Designing a minibinder against a heavy-metal-associated domain

The target is a heavy-metal-associated domain-containing protein from Saprospiraceae.

Target sequence: MPFHFVTYSFQIKHIKLFLLLFFYNNCILLGQFNSATIHINGLTCSACSFAVQKSISMIDFVERIDMDLNENIAMIVFKKNKAIDPSKLILGVKNAGFTVGKLELNYSTQNTSLNTRDCFTEGGTRYLIVDNTDTTFQGDVTFKLIHKSIVSKKEYKKYNKQAHQLSYETCKPNFLLSLR

Starting binder sequence: PLTVEELLARIEREVGLPMELQELSVEELPDGSKLYQFRFEITEKDGRRAILYVTIDENGNIISRLKQRLPQ

Folding the sequences together gives this model.
């Protein structure tokens, strides 16, 4: 009679449930992007700004967009537990008829830490921090996005060269970030 | 869904400045829900006046704000 089989089956079921609950709890501890600040070139009228607002608000990871026309700034709050895609923000501004002058991303390390030269992943997207220092930090940080459509060709080449002197080839980053 | 009065109260609480409603428009989305757009004149703490546009859903979630200061 398989008395041991019944006992093992019951224990295996409870172990699988416990492992699932443990796994879910650990996922809450990951770092995440919380917000962005976008400086938009050529933003001069409220009707034009409405096009940007509408375009960005339709992006699936965007919870809220606040705009200041006097400062030419869009401040974007991301949905919690949603992966972001910085390219969608750039494209959203472009589709509204404008260009991005600067894009800053606010990141929280939460209970982890980062090094100023780290390759890290958020939502399957790889980011490489390009900096001259080799130090560890924790907490909230603001990154500047180093992207071909945002920074000058000369500035991009400089950061890209620095990235290849770091861990670019092993990281294979989708995006470069700087600490300003 | 919240009433217009309840939505207005939520906006006033978040903004926390003297404000005067100038316009209200409502858009019905494809799913039957409503999206509200409010236009206010506000007075900032330094006495400067501004136009504030607020987009809020029928559940009271503020989707967007847009501010432009008026000339003195």
């Amino acid at each position: 009679m398989p008395f041991h089989f019944v006992t093992y089956s019951f224990q295996i079921k409870h172990i699988k449930l416990f492992l699932l609950l443990f796994f879910y709890n650990n996922c809450i501890l990951l770092g995440q992007f919380n917000s962005a600040t976008i400086h938009i070139n050529g933003l001069t009228c409220s009707a034009c700004s409405f096009a940007v607002q509408k375009s960005i608000s339709m992006i699936d990871f965007v919870e809220r967009i606040d705009m200041d026309l006097n400062e030419n700034i869009a401040m974007i709050v991301f949905k919690k537990n949603k992966a972001i895609d910085p390219s969608k923000l750039i494209l959203g501004v472009k589709n509204a008829g404008f260009t991005v002058g600067k894009l800053e991303l606010n990141y929280s390390t939460q209970n982890t830490s980062l090094n100023t030269r780290d390759c890290f992943t958020e939502g399957g997207t790889r980011y490489l921090i390009v900096d001259n220092t080799d130090t560890t930090f924790q907490g909230d940080v603001t990154f500047k996005l180093i992207h071909k459509s945002i920074v000058s060709k000369k500035e991009y080449k400089k950061y890209n060269k620095q990235a290849h002197q770091l861990s670019y080839e092993t990281c294979k980053p989708n995006f470069l970030l700087s600490l300003r | 869904p919240l009433t217009v009065e309840e939505l207005l109260a939520r906006i006033e609480r978040e903004v926390g400045l003297p404000m005067e409603l100038q316009e209200l428009s409502v858009e019905e989305l494809p799913d039957g829900s409503k999206l509200y757009q409010f236009r206010f004149e506000i007075t900032e703490k330094d006495g400067r006046r501004a136009i504030l546009y607020v987009t809020i859903d029928e559940n009271g979630n503020i989707i967007s704000r847009l501010k432009q200061r008026l000339p003195q």

All structures and outcomes here come from computation, and none has been measured in an experiment.

The first candidate puts Arg65Asn in the binder, which is predicted to bind better than the starting design. Position 65 lies on the binder's fourth strand, which pairs with a target strand. The arginine sits close to the target's Arg64, so removing it probably relieves charge repulsion. Asparagine keeps the backbone hydrogen bonds with the target's Asp66 and Met67 but loses the one with Ile65. Elsewhere, the binder's Glu27 and Arg69 gain salt bridges to the target's Lys54 and Asp68, respectively. This design becomes the current lead.

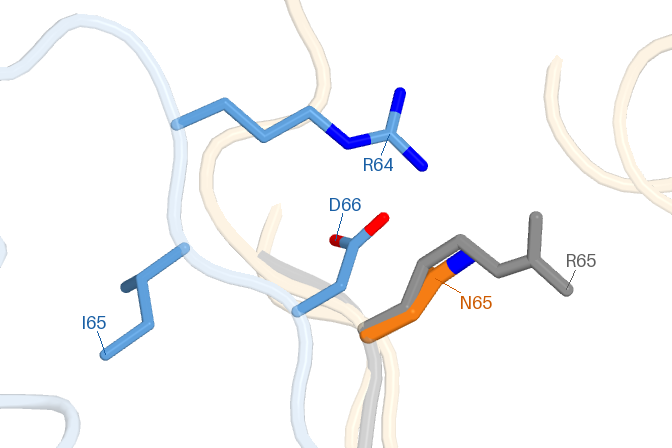
Arg65Asn beside the target's Arg64, Ile65 and Asp66, with the old side chain gray, the new one orange and target residues blue. In every panel, a dashed line is a polar contact in that particular model; the text follows the consensus of the predictions, so the two can differ.

The next candidate combines Glu27Ala, Ile63Leu and Asn65Arg, and predicted target engagement is greatly reduced. No reliable bound structure emerges. Losing the first strand's salt bridge to the target's Lys54 and restoring the like charge at 65 could both hurt, but neither can be separated from the swap at 63.

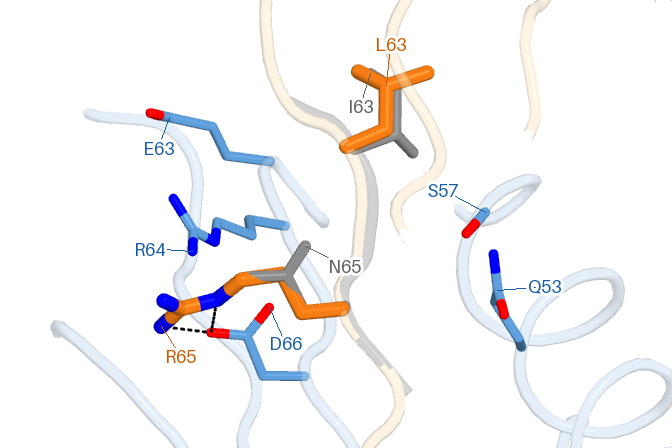
Asn65Arg and Ile63Leu with the target's Gln53, Ser57, Glu63, Arg64 and Asp66.

With Arg69Asn, predicted affinity falls sharply. In the current lead, this fourth-strand arginine forms salt bridges with the target's Asp68 and Glu71 and rests against Asn70. The variant cannot be placed with confidence, plausibly because a short, neutral amide cannot complement that acidic patch.

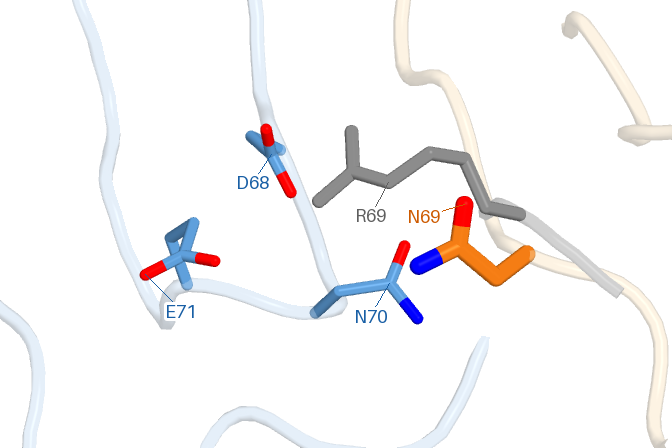
Arg69Asn laid onto the earlier design's pose, near the target's Asp68, Asn70 and Glu71.

Leu66Ile likely makes a better binder than the current lead. The leucine lies against Ser49, Phe50 and Gln53 of the target's helix and Met67 of its strand. Isoleucine trades Gln53 for Leu69, a more hydrophobic partner, and its branching near the backbone may also steady the strand. The binder's Thr55 gains a hydrogen bond to the target's Gln53, while its Arg69 loses the salt bridge to Asp68. The swap is carried forward.

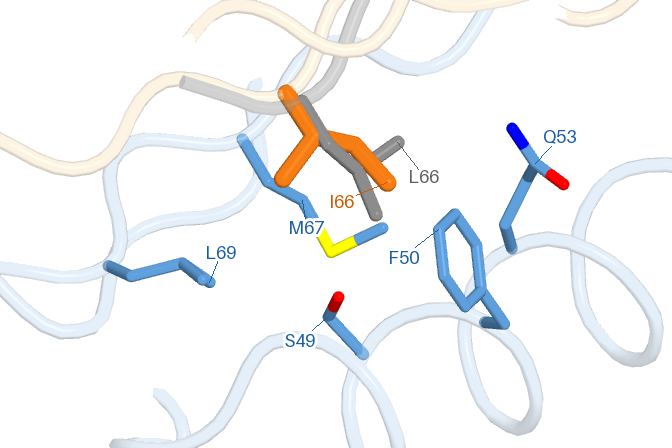
Leu66Ile among the target's Ser49, Phe50, Gln53, Met67 and Leu69.

Arg69Asn returns on this new background, and modelled engagement is reduced. Asparagine keeps the backbone hydrogen bond and packing with the target's Asn70, and even adds hydrogen bonding to it. These contacts don't explain the loss, though the arginine's charge may help near the target's acidic residues even without a salt bridge.

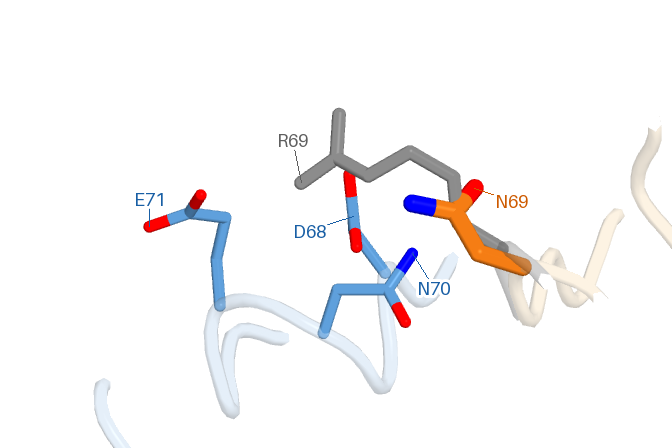
Arg69Asn with the target's Asp68, Asn70 and Glu71.

Predicted affinity for the Gln37Glu variant stays about the same. This residue on the binder's second strand goes from grazing the target's Gln53 to leaning on Phe50. It seems too peripheral to matter much, and the current lead stands.

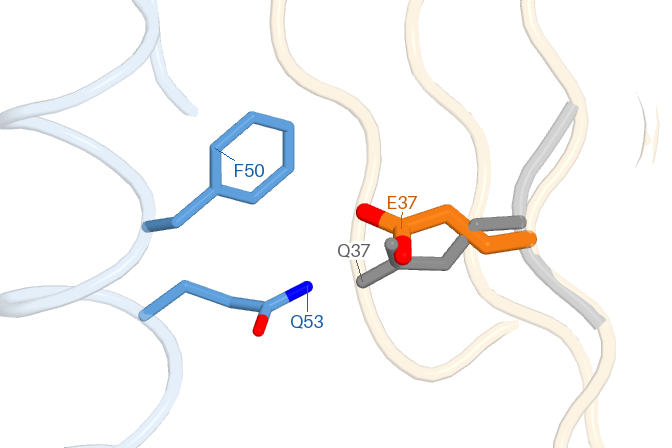
Gln37Glu near the target's Phe50 and Gln53.

Arg69Glu likely makes a much poorer binder than the current lead. The contacts with the target's Asn70 survive, so the probable cause is a negative charge brought near Asp68 and Glu71. That fits the milder predicted penalty for neutral asparagine on the same background.

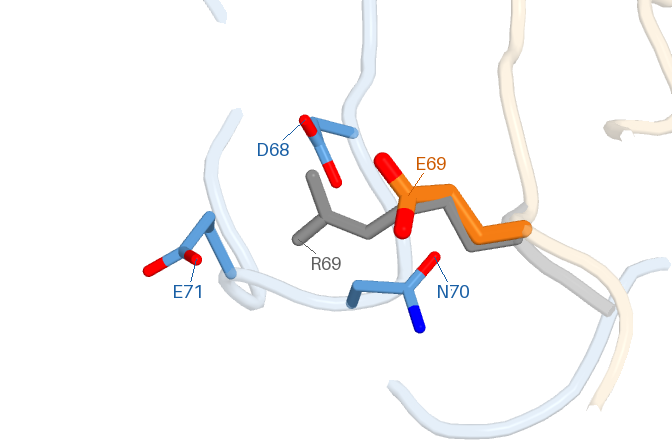
Arg69Glu with the target's Asp68, Asn70 and Glu71.

Together, Ser64Asn, Ile66Glu and Arg69Asp greatly reduce predicted engagement, leaving no dependable model of the complex. The binder's Ser64 normally hydrogen-bonds to the target's Gln53 and the backbone of Ile65, and asparagine may crowd that spot. Glutamate puts a charge in the hydrophobic site at 66, and aspartate again makes 69 acidic. Any of these could contribute.

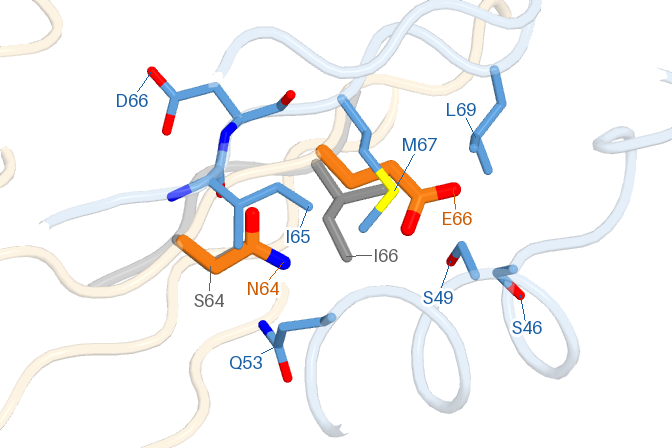
Ile66Glu and Ser64Asn laid onto the earlier design's pose, among target residues including Ser49, Gln53, Ile65, Met67 and Leu69.

For the candidate with Glu14Ala, Ile63Lys and Gln68Phe, predicted affinity is essentially unchanged. The binder's first helix loses its salt bridge to the target's Arg64, while Lys63 keeps the strand pairing and gains a salt bridge to the target's Glu63. Phe68 gives up a hydrogen bond to the backbone of the target's Thr44 but packs against Asn70 as well as Leu69. Gains and losses may cancel, and these swaps are not kept.

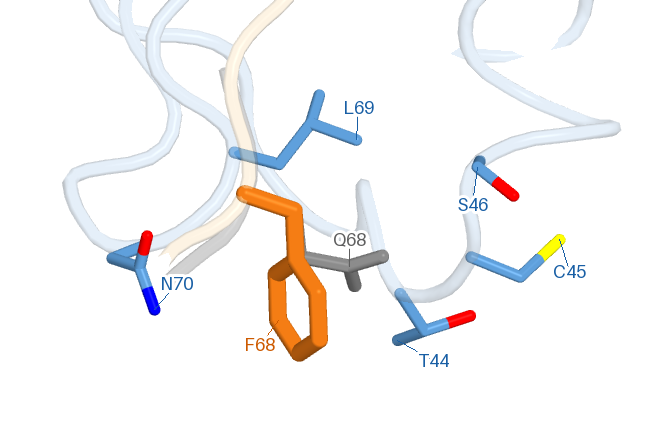
Gln68Phe with the target's Thr44, Cys45, Ser46, Leu69 and Asn70.

Leu8Glu, Gln37Glu and Gln68Lys together likely give a better binder than the current lead. Position 8, in the first helix, makes no lasting target contact either way, and Glu37 only brushes the target's Lys54. Lys68 does what glutamine did, hydrogen-bonding to the target's Thr44 backbone and lying against Leu69. The binder's Asn65 also stops packing against the target's Asp66. The contacts don't account for the gain, and no single swap can take credit. All three go into the current lead.

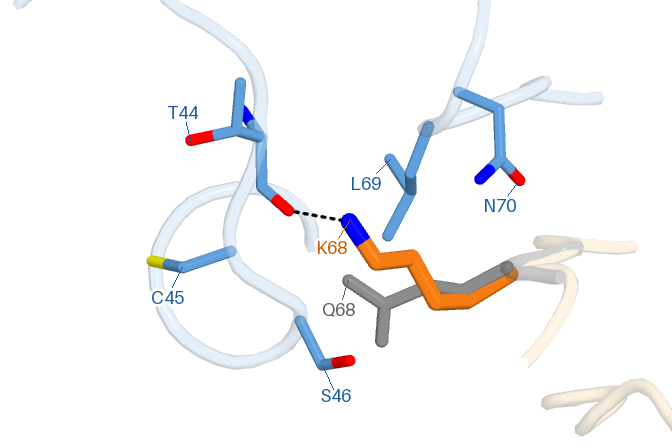
Gln68Lys with the target's Thr44, Cys45, Ser46, Leu69 and Asn70.

With Ile63Leu, Asn65Val and Arg69Glu, computed engagement is far lower, and the binder finds no convincing placement. All three lie along the pairing strand. Arg69Glu was very damaging by itself and may be explanation enough, so we learn little about the other two.

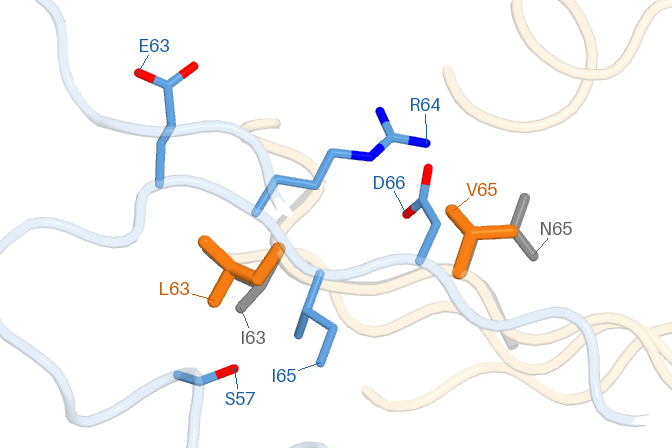
Asn65Val and Ile63Leu laid onto the earlier design's pose, by the target's Ser57, Glu63, Arg64, Ile65 and Asp66.

Predicted affinity goes down for the variant with Glu14Ala, Ile63Lys and Asn65Thr. The salt bridge to the target's Arg64 is again exchanged for one to Glu63, and Thr65 hydrogen-bonds with the target's Ile65, Asp66 and Met67. On the binder's third strand, however, Tyr53 loses its hydrogen bond and packing with the target's Ser46, and Thr55 loses its bond to Gln53, which the binder's Ser64 picks up. A looser hold on the target's helix may outweigh the gains along the strand.

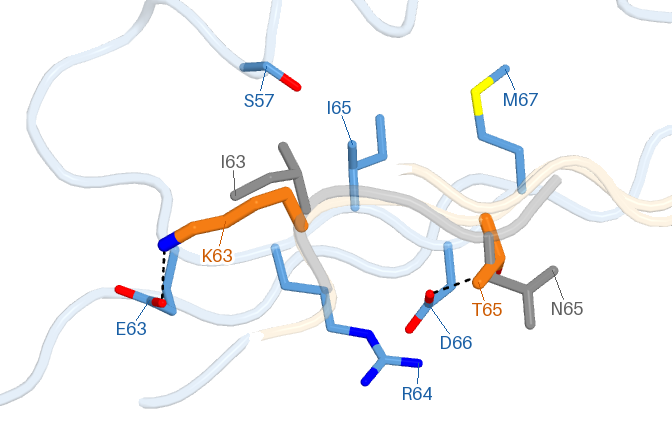
Asn65Thr and Ile63Lys with the target's Ser57, Glu63, Arg64, Ile65, Asp66 and Met67.

Glu14Gln likely makes a poorer binder than the current lead. Glutamine is nearly the same shape but uncharged, and the salt bridge to the target's Arg64 dwindles to a glancing contact. The binder's Ser64 regains its hydrogen bond to the target's Gln53, apparently without compensating. This suggests the charge at 14 matters, and that other swaps offset its loss in the earlier candidate that broke even.

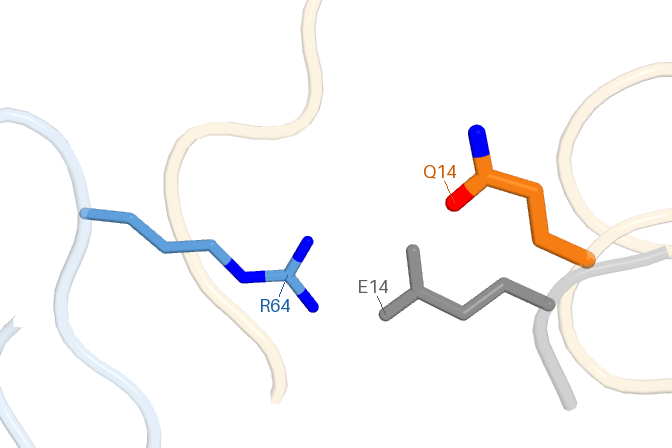
Glu14Gln beside the target's Arg64.

Ile62Lys, Ile66Leu and Arg69Met together cut predicted engagement severely, and no trustworthy complex forms in the model. The binder's Ile62, in the loop before the fourth strand, rests on the target's Arg64, where lysine would bring a like charge. The other swaps undo the favorable isoleucine at 66 and remove the charge at 69, so the blame cannot be apportioned.

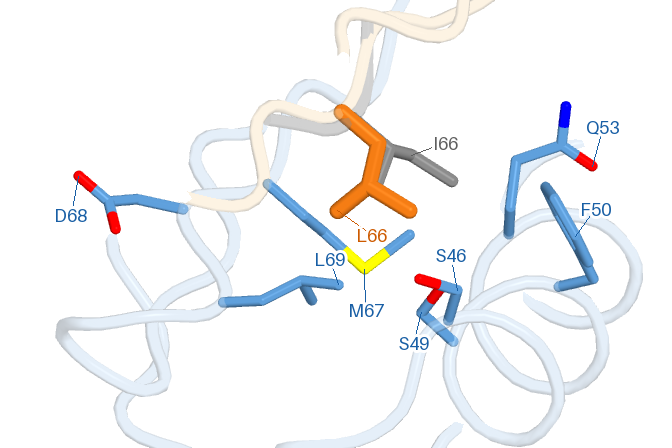
Ile66Leu laid onto the earlier design's pose, among target residues including Ser49, Phe50, Gln53, Met67 and Leu69.

Predicted affinity for the Ser64Leu variant drops steeply. The serine tucks against the target's Gln53 and Ile65 and hydrogen-bonds to the Ile65 backbone. Leucine's side chain cannot make that bond and is probably too bulky, although the modelled complex is too uncertain to show it. The earlier candidate carrying the larger asparagine here is consistent with a tight space.

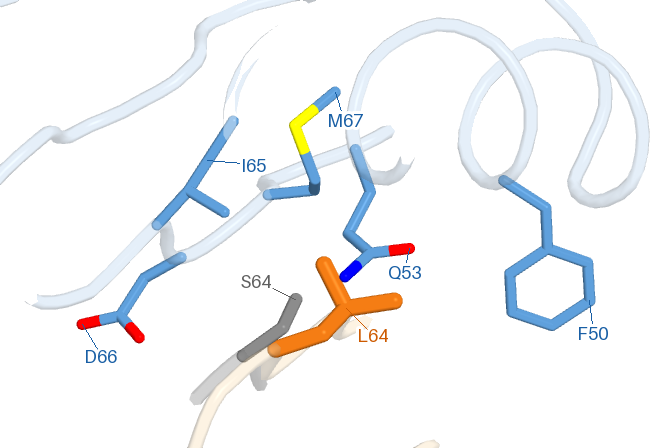
Ser64Leu with the target's Phe50, Gln53, Ile65, Asp66 and Met67.

Glu14Ala, Asn65Trp and Lys67Leu together likely give a far poorer binder than the current lead, with no well-defined binding mode. Besides removing the salt bridge to the target's Arg64, they alter residues whose backbones bond to the target's Asp66, Met67 and Leu69. A bulky tryptophan might disturb that pairing, but its effect is not isolated.

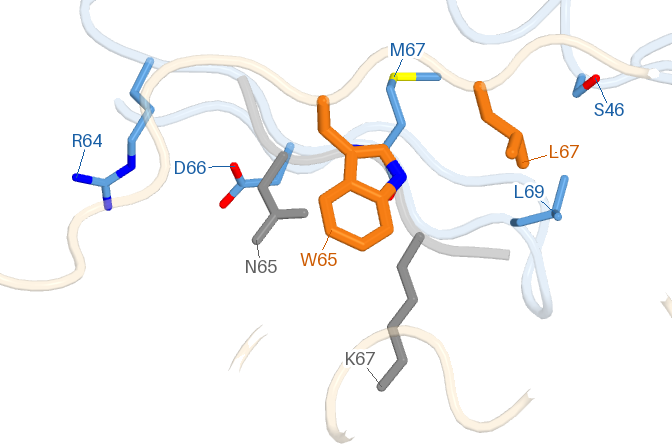
Asn65Trp and Lys67Leu with the target's Ser46, Arg64, Asp66, Met67 and Leu69.

The best design overall carries Leu8Glu, Gln37Glu, Arg65Asn, Leu66Ile and Gln68Lys. It is predicted to bind far better than the start, with a confidently modelled interface.

Final binder sequence: PLTVEELEARIEREVGLPMELQELSVEELPDGSKLYEFRFEITEKDGRRAILYVTIDENGNIISNIKKRLPQ

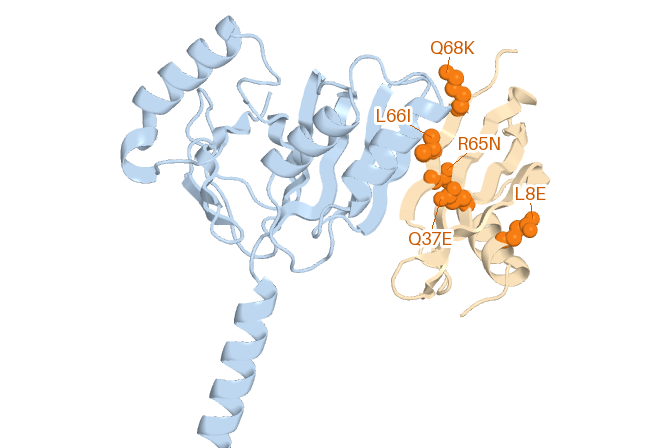
The final complex, with the target pale blue, the binder pale orange and side chains that differ from the start as orange spheres.

For this target, the predictions favor a binder strand, positions 63 to 69, that runs along the target's Ile65 to Asn70 through backbone hydrogen bonds. Along it they favor a small serine at 64, neutral asparagine over arginine at 65, and isoleucine over leucine at 66, where the target's Phe50, Met67 and Leu69 offer a hydrophobic surface. Position 68 appears more tolerant, while 69 does best with arginine near the target's acidic loop region.

Around that strand, the models favor glutamate at binder position 14 to pair with the target's Arg64. They also retain Ile62 against that arginine, Glu27 opposite the target's Lys54, and Tyr53 and Thr55 against the target's helix, though none of these was tested alone. The predictions argue most clearly against bulk at 64, positive charge at 65, and a neutral or, worse, acidic side chain at 69.